Side-chain substitutions in a minibinder against a bacterial HPr domain-containing protein

Target sequence: MISQSVTVVNQLGMHARAAAKFVHLATRYQSRVRVARDSREMDGKSIMGILLLAAARGSTITISADGRDESDAVSALVALVESGFGEEAPAAAASEHSETSRSEWGWGPTSGKK

Starting binder: MSLEEIFELAAELMRREMKRTIKREVAKADDPEEAARRVTRMYMRRWRKVVREFAEAEAAEAQ

The site on this HPr domain-containing protein centres on two helical stretches, one carrying A16, R17, A20, K21, V23 and H24, the other I47, M48 and L51, with target H15 and S46 in the adjoining loops. The binder lays two helices across it. All structures and outcomes here are computed, not measured. Each design is made from the best one so far, the incumbent, and compared with it; substitutions are always in the binder.

1. With R46->M, the binder is expected to bind more tightly. This helix 2 arginine lies against target M48 and L51; methionine keeps both and also reaches L52. A flexible, uncharged side chain probably suits that greasy patch better. Although binder L13 loses touch with target A20, this becomes the incumbent.

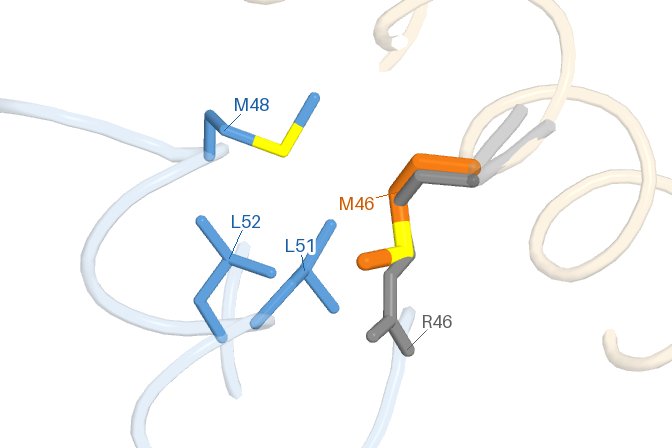
R46->M beside target M48, L51 and L52, with the old side chain gray, the new one orange and target residues blue. Each close-up shows one of several predicted models, with close polar atoms joined by dashes; the text goes by what most predictions agree on, which may be fewer bonds.

2. L13->F/W47->R sharply decreases predicted affinity, and no reliable complex emerges. In the incumbent, L13 sits against target V23 and I47, and W47 against W107 in the target's tail. The phenyl ring may crowd its site, or arginine may be a poor substitute for tryptophan's broad surface. Neither is kept.

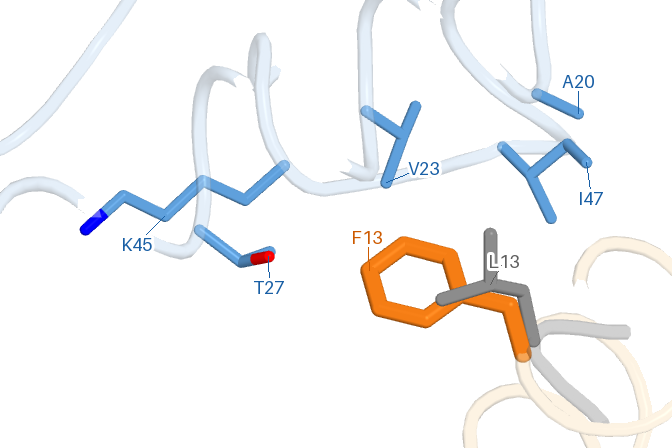
L13->F overlaid on the incumbent's pose, near target A20, V23 and I47.

3. Calculations indicate that I6->E/Y43->A strongly disfavors complex formation. Position 6 trades packing against target R17 for a salt bridge and still touches K21, while alanine nearly abandons the tyrosine's contact with target M48. The binder shifts, bringing its M14 and E17 onto M48 but pulling its F54 off target A16. Losing the tyrosine is my suspect, though it isn't tested alone.

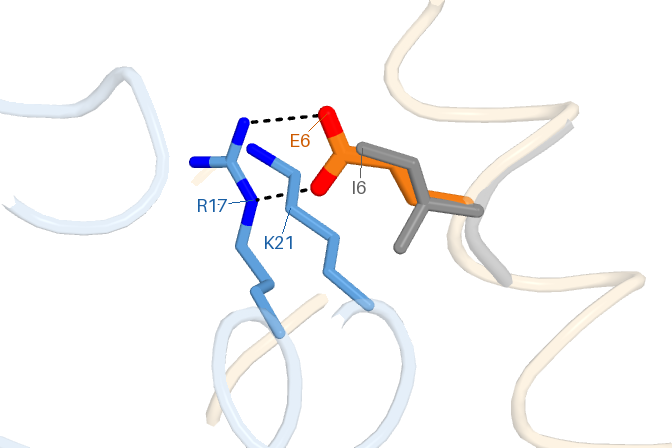
I6->E with target R17 and K21.

4. With F7->L present, modelled binding appears diminished. Neither side chain has a lasting contact with the target, so direct contacts don't explain this. The pose moves, which could mean that the phenylalanine helps hold the binder's own helices in place.

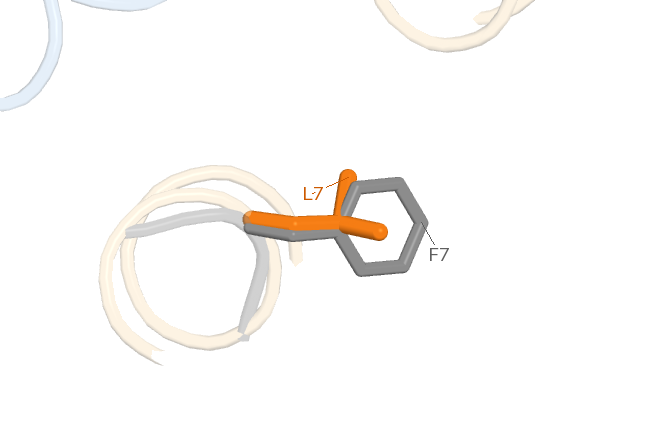
F7->L, with no target residue close enough to draw.

5. The binder with V50->L/E56->S is predicted to fall far short of the incumbent. Leucine still meets target A16, as valine does, but the pose changes, and serine gives up a faint contact with target S101. The longer leucine may fit poorly over A16, or serine may weaken helix 2.

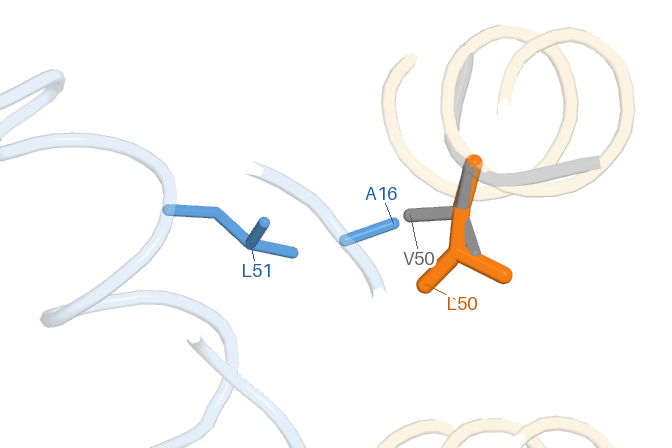
V50->L with target A16 and L51.

6. With E4->L/A10->L, expect weaker binding. Position 4 loses its contact with target W105. At position 10, alanine only grazes target A20 and I47, whereas leucine rests on both and on A16, in a shifted pose. Added nonpolar contact does not guarantee a gain, and either substitution could be responsible.

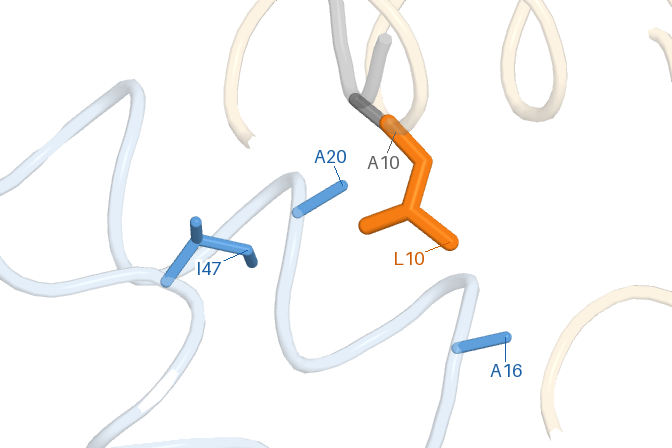
A10->L among target A16, A20 and I47.

7. L13->I/E58->D lowers computed affinity. Isoleucine keeps leucine's partners, target V23 and I47, while the shorter acid at 58 no longer brushes target S103 and W105. The pose shifts. Both new residues are less favorable in a helix than those they replace, which may matter more than these small contact changes.

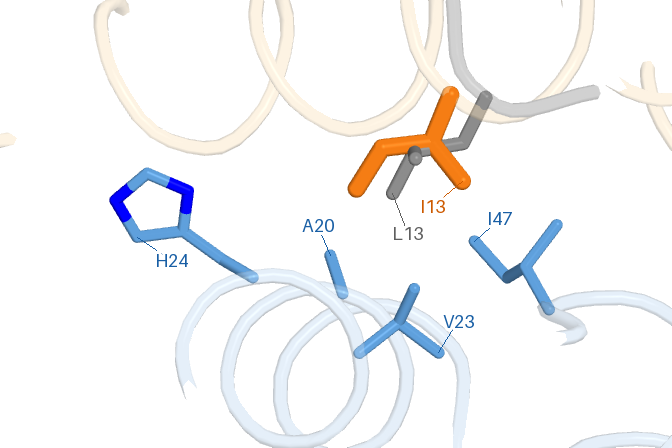
L13->I with target A20, V23, H24 and I47.

8. M14->F/M46->G disfavors the complex in the calculations. Phenylalanine keeps target I47, drops W107 and adds M48 and L51, and binder L13 regains target A20 as the pose adjusts. Glycine, however, surrenders target L51 and L52 and hardly reaches M48. The ring may be unable to make up for a missing side chain and a more flexible helix.

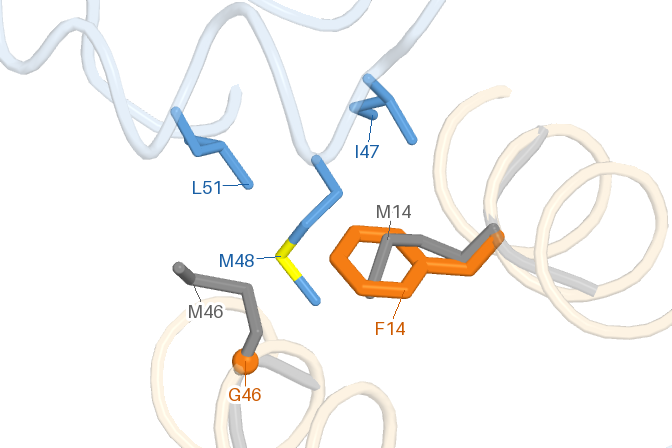
M14->F/M46->G with target I47, M48 and L51.

9. With W47->Y/A57->W, predicted binding appears greatly diminished, and the binder cannot be placed with confidence. The incumbent's W47 touches target W107 and its A57 touches target R17. Tryptophan may be too bulky at 57, but this is also another poor result from a pair that removes W47.

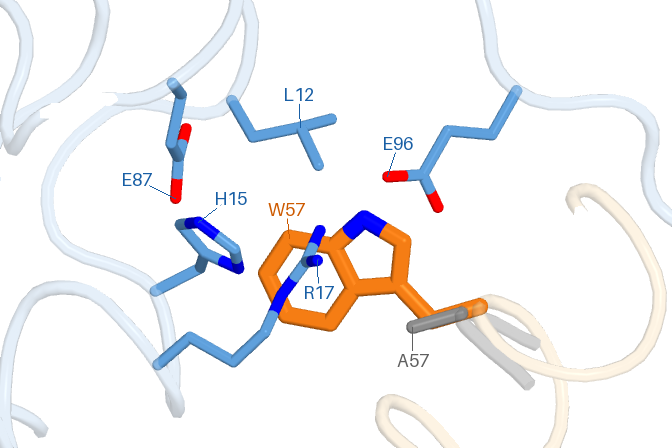
A57->W overlaid on the incumbent's pose, near target L12, H15 and R17.

10. The binder with A55->H roughly matches the incumbent in predicted binding. Neither residue holds a contact with the target, which may explain the tolerance. A shift brings binder L13 onto target A20 and binder W47 onto target W105 without clear benefit, so A55 stays.

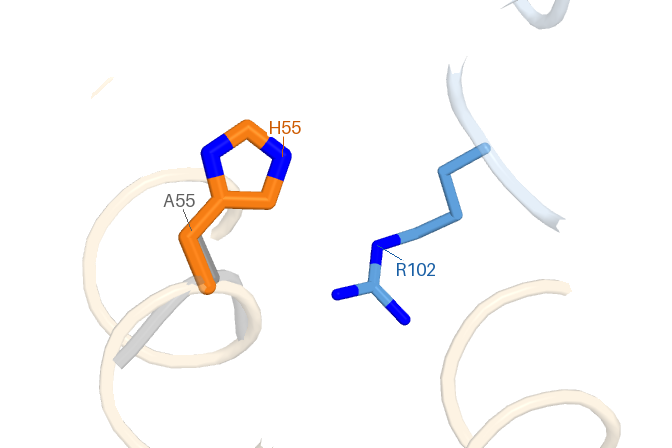
A55->H with target R102.

11. With E17->A/A55->N, the binder is expected to bind far less tightly, and its position is uncertain. Binder E17 hydrogen-bonds to target S46 and the backbone of I47, which alanine's side chain cannot do. Exposed backbone NH groups at the start of a helix are natural partners for a carboxylate. Since position 55 tolerates histidine, losing this anchor is the likelier cause.

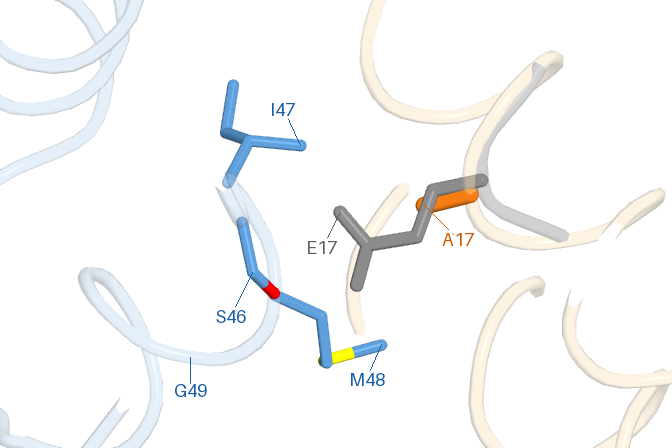
E17->A overlaid on the incumbent's pose, near target S46, I47, M48 and G49.

12. E53->R alone greatly decreases predicted affinity, leaving no dependable pose. The glutamate hydrogen-bonds to target H15 and the backbone of A16, and also lies against A16. Arginine is longer, positive and a hydrogen-bond donor, so it probably cannot serve a spot that calls for an acceptor.

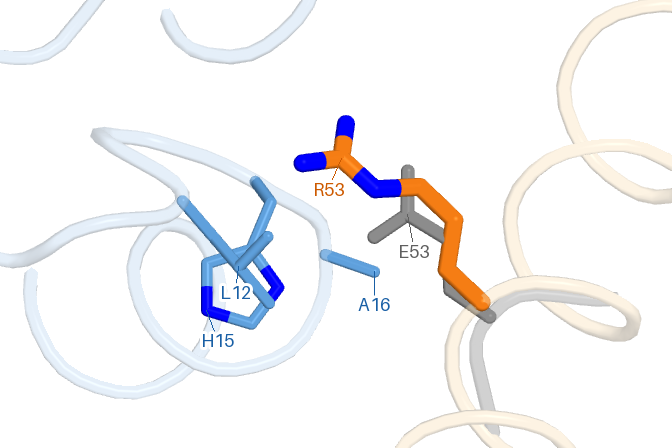
E53->R overlaid on the incumbent's pose, near target L12, H15 and A16.

13. Calculations find A10->I/E56->F about neutral toward complex formation. Isoleucine engages target A16, A20 and I47, where alanine only skims the latter two, and position 56 loses its light touch on target S101. The pose shifts and binder E17 settles against target I47. Again, filling the space at 10 brings no net gain in a pair, and the incumbent stays.

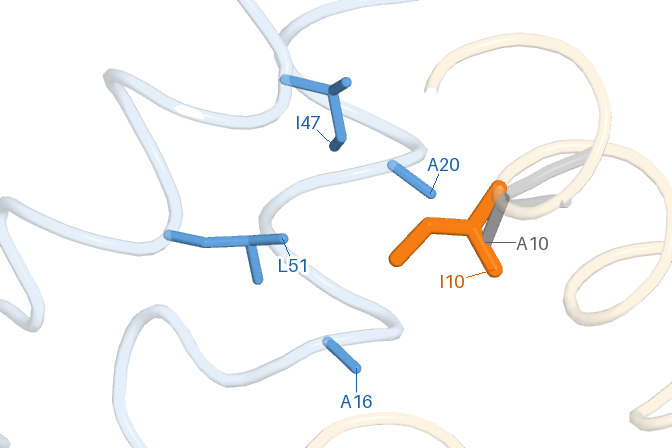
A10->I with target A16, A20, I47 and L51.

14. In the presence of F7->L/A11->F, modelled binding looks much weaker. The pose moves, position 11 loses a marginal contact with target W107, and neither new residue engages the target steadily. F7->L is already unfavorable alone; the bigger drop suggests that phenylalanine at 11 adds a cost the contacts don't reveal.

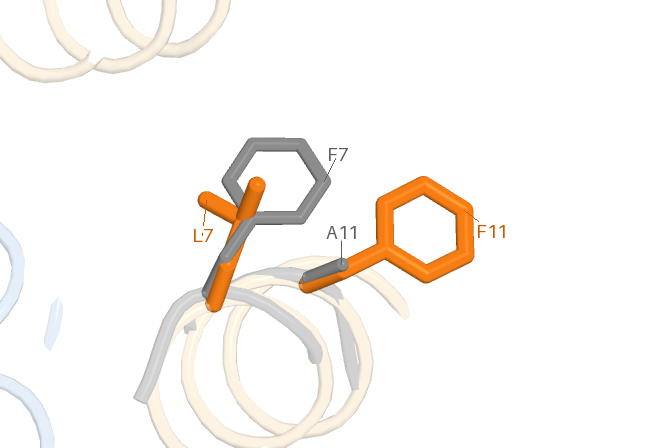
F7->L/A11->F, with no target residue near enough to show.

15. The binder with Y43->M/M46->R is predicted to underperform the incumbent badly, with no trustworthy pose. Both original residues cover target M48, and M46 also covers L51 and L52. Restoring arginine undoes the gain of design 1, and removing the aromatic ring probably weakens the same patch further.

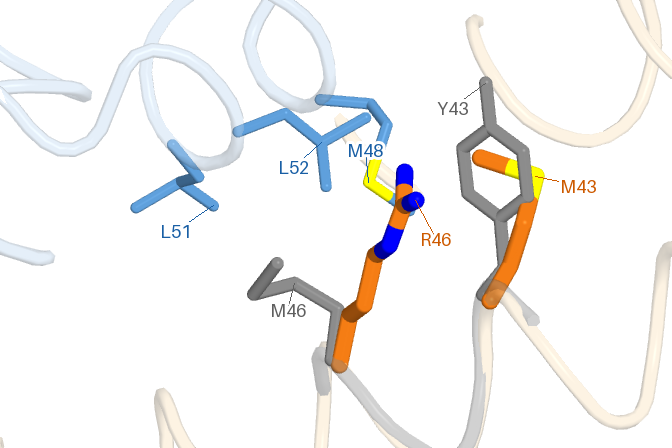
Y43->M/M46->R overlaid on the incumbent's pose, near target M48, L51 and L52.

16. With L9->F/A10->K, expect much looser binding; the model finds no convincing arrangement. Binder L9 leans on target H24, and A10 faces target A20 and I47. Burying a lysine's charge in that nonpolar space is a plausible cause, though the larger ring at 9 may contribute.

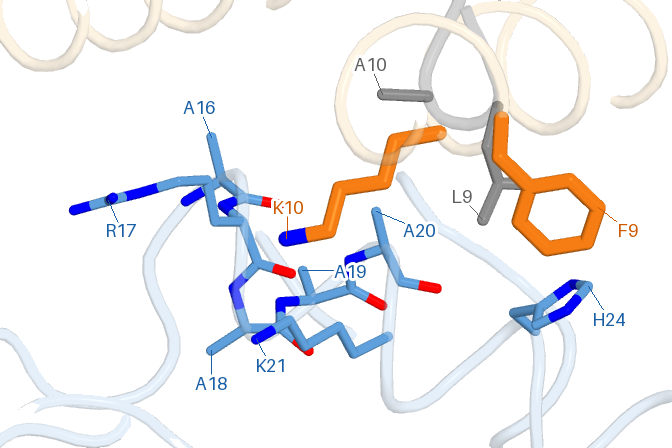
L9->F/A10->K overlaid on the incumbent's pose, near target A16, R17, A20 and H24.

17. I6->D/E17->D increases predicted affinity. D6 gives up target K21 but forms a salt bridge with target R17. Binder D17 keeps the hydrogen bonds to target S46 and the I47 backbone and adds one to the M48 backbone. In the shifted pose, binder L13 meets target A20 and binder E53 rests against target H15. The short acids may let the helices seat more snugly, but neither can be credited alone. Both carry forward.

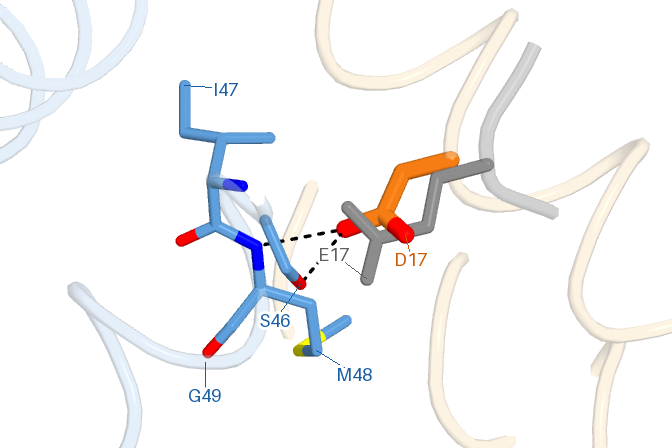
E17->D with target S46, I47, M48 and G49.

18. Calculations indicate that D17->E/M18->R disfavors the complex. Glutamate here makes the same hydrogen bonds as aspartate, including the one to target M48, and position 18 has no stable target contact before or after. Binder E53 loses its hydrogen bond to target H15. The result fits a preference for aspartate, but the local contacts don't explain it and the arginine could be responsible.

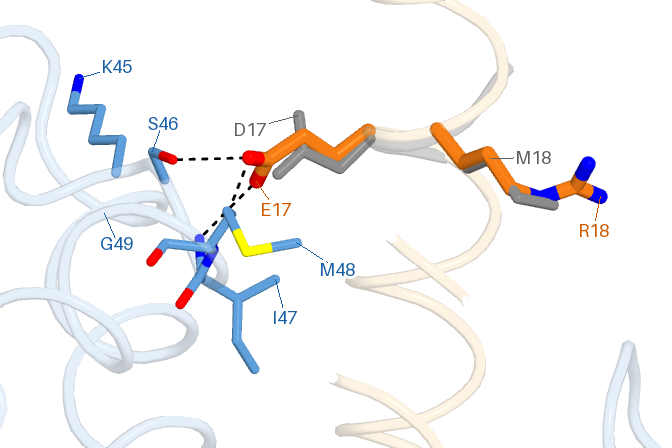
D17->E/M18->R with target K45, S46, I47 and M48.

19. With E53->Q/A57->L, predicted binding appears enhanced. Glutamine lets go of target H15 but keeps both the packing and the backbone hydrogen bond at A16, so a negative charge seems dispensable here. A57 has no consistent target contact in this incumbent, whereas leucine reaches target H15 and R17. That added surface may drive the gain, though the two are untested separately. Both are kept.

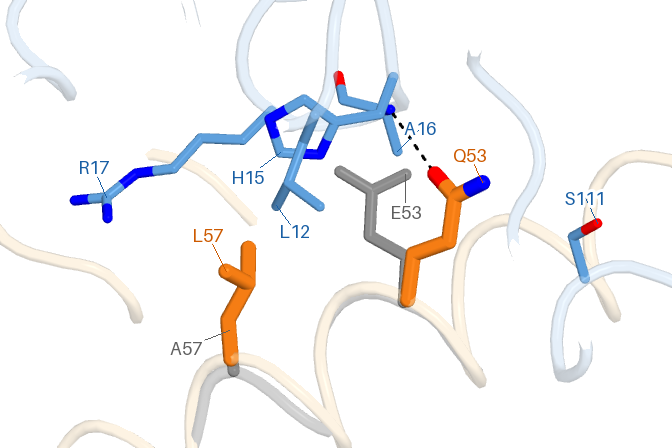
E53->Q/A57->L with target L12, H15, A16 and R17.

Design 19 is the best overall. It carries I6->D/E17->D/R46->M/E53->Q/A57->L and is predicted to bind far better than the starting binder, with a confidently modelled interface.

Final binder: MSLEEDFELAAELMRRDMKRTIKREVAKADDPEEAARRVTRMYMRMWRKVVRQFAELEAAEAQ

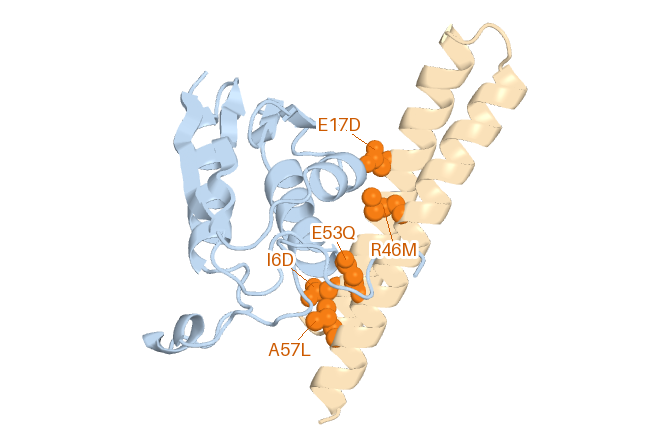
The whole final complex, with the target pale blue, the binder pale orange and the side chains that differ from the start as orange spheres.

For this target, the predictions favor a nonpolar core with hydrogen-bond acceptors at the starts of two target helices. One acceptor is binder 17, an acid and probably best as aspartate, facing target S46 and the backbone of I47 and M48. The other is binder 53, glutamine or glutamate, facing the backbone of target A16. Around target R17, the best design combines a salt bridge from D6 with packing from L3, F54 and L57.

In the core, the favored arrangement puts binder Y43 on target M48 and binder M46 across target M48, L51 and L52; that methionine is the only gain traced to a single substitution. Binder L9, L13 and M14 supply medium-sized hydrophobic side chains over target A20, V23, H24 and I47, while binder V50 covers target A16.

The predictions argue directly against arginine at binder 46 or 53 and against leucine in place of F7, even though F7 makes no steady target contact. With less certainty, because the evidence comes from pairs, they also discourage stripping the side chains from 17, 43 or 46, putting lysine at 10, placing large aromatics at 13 or 57, and replacing W47.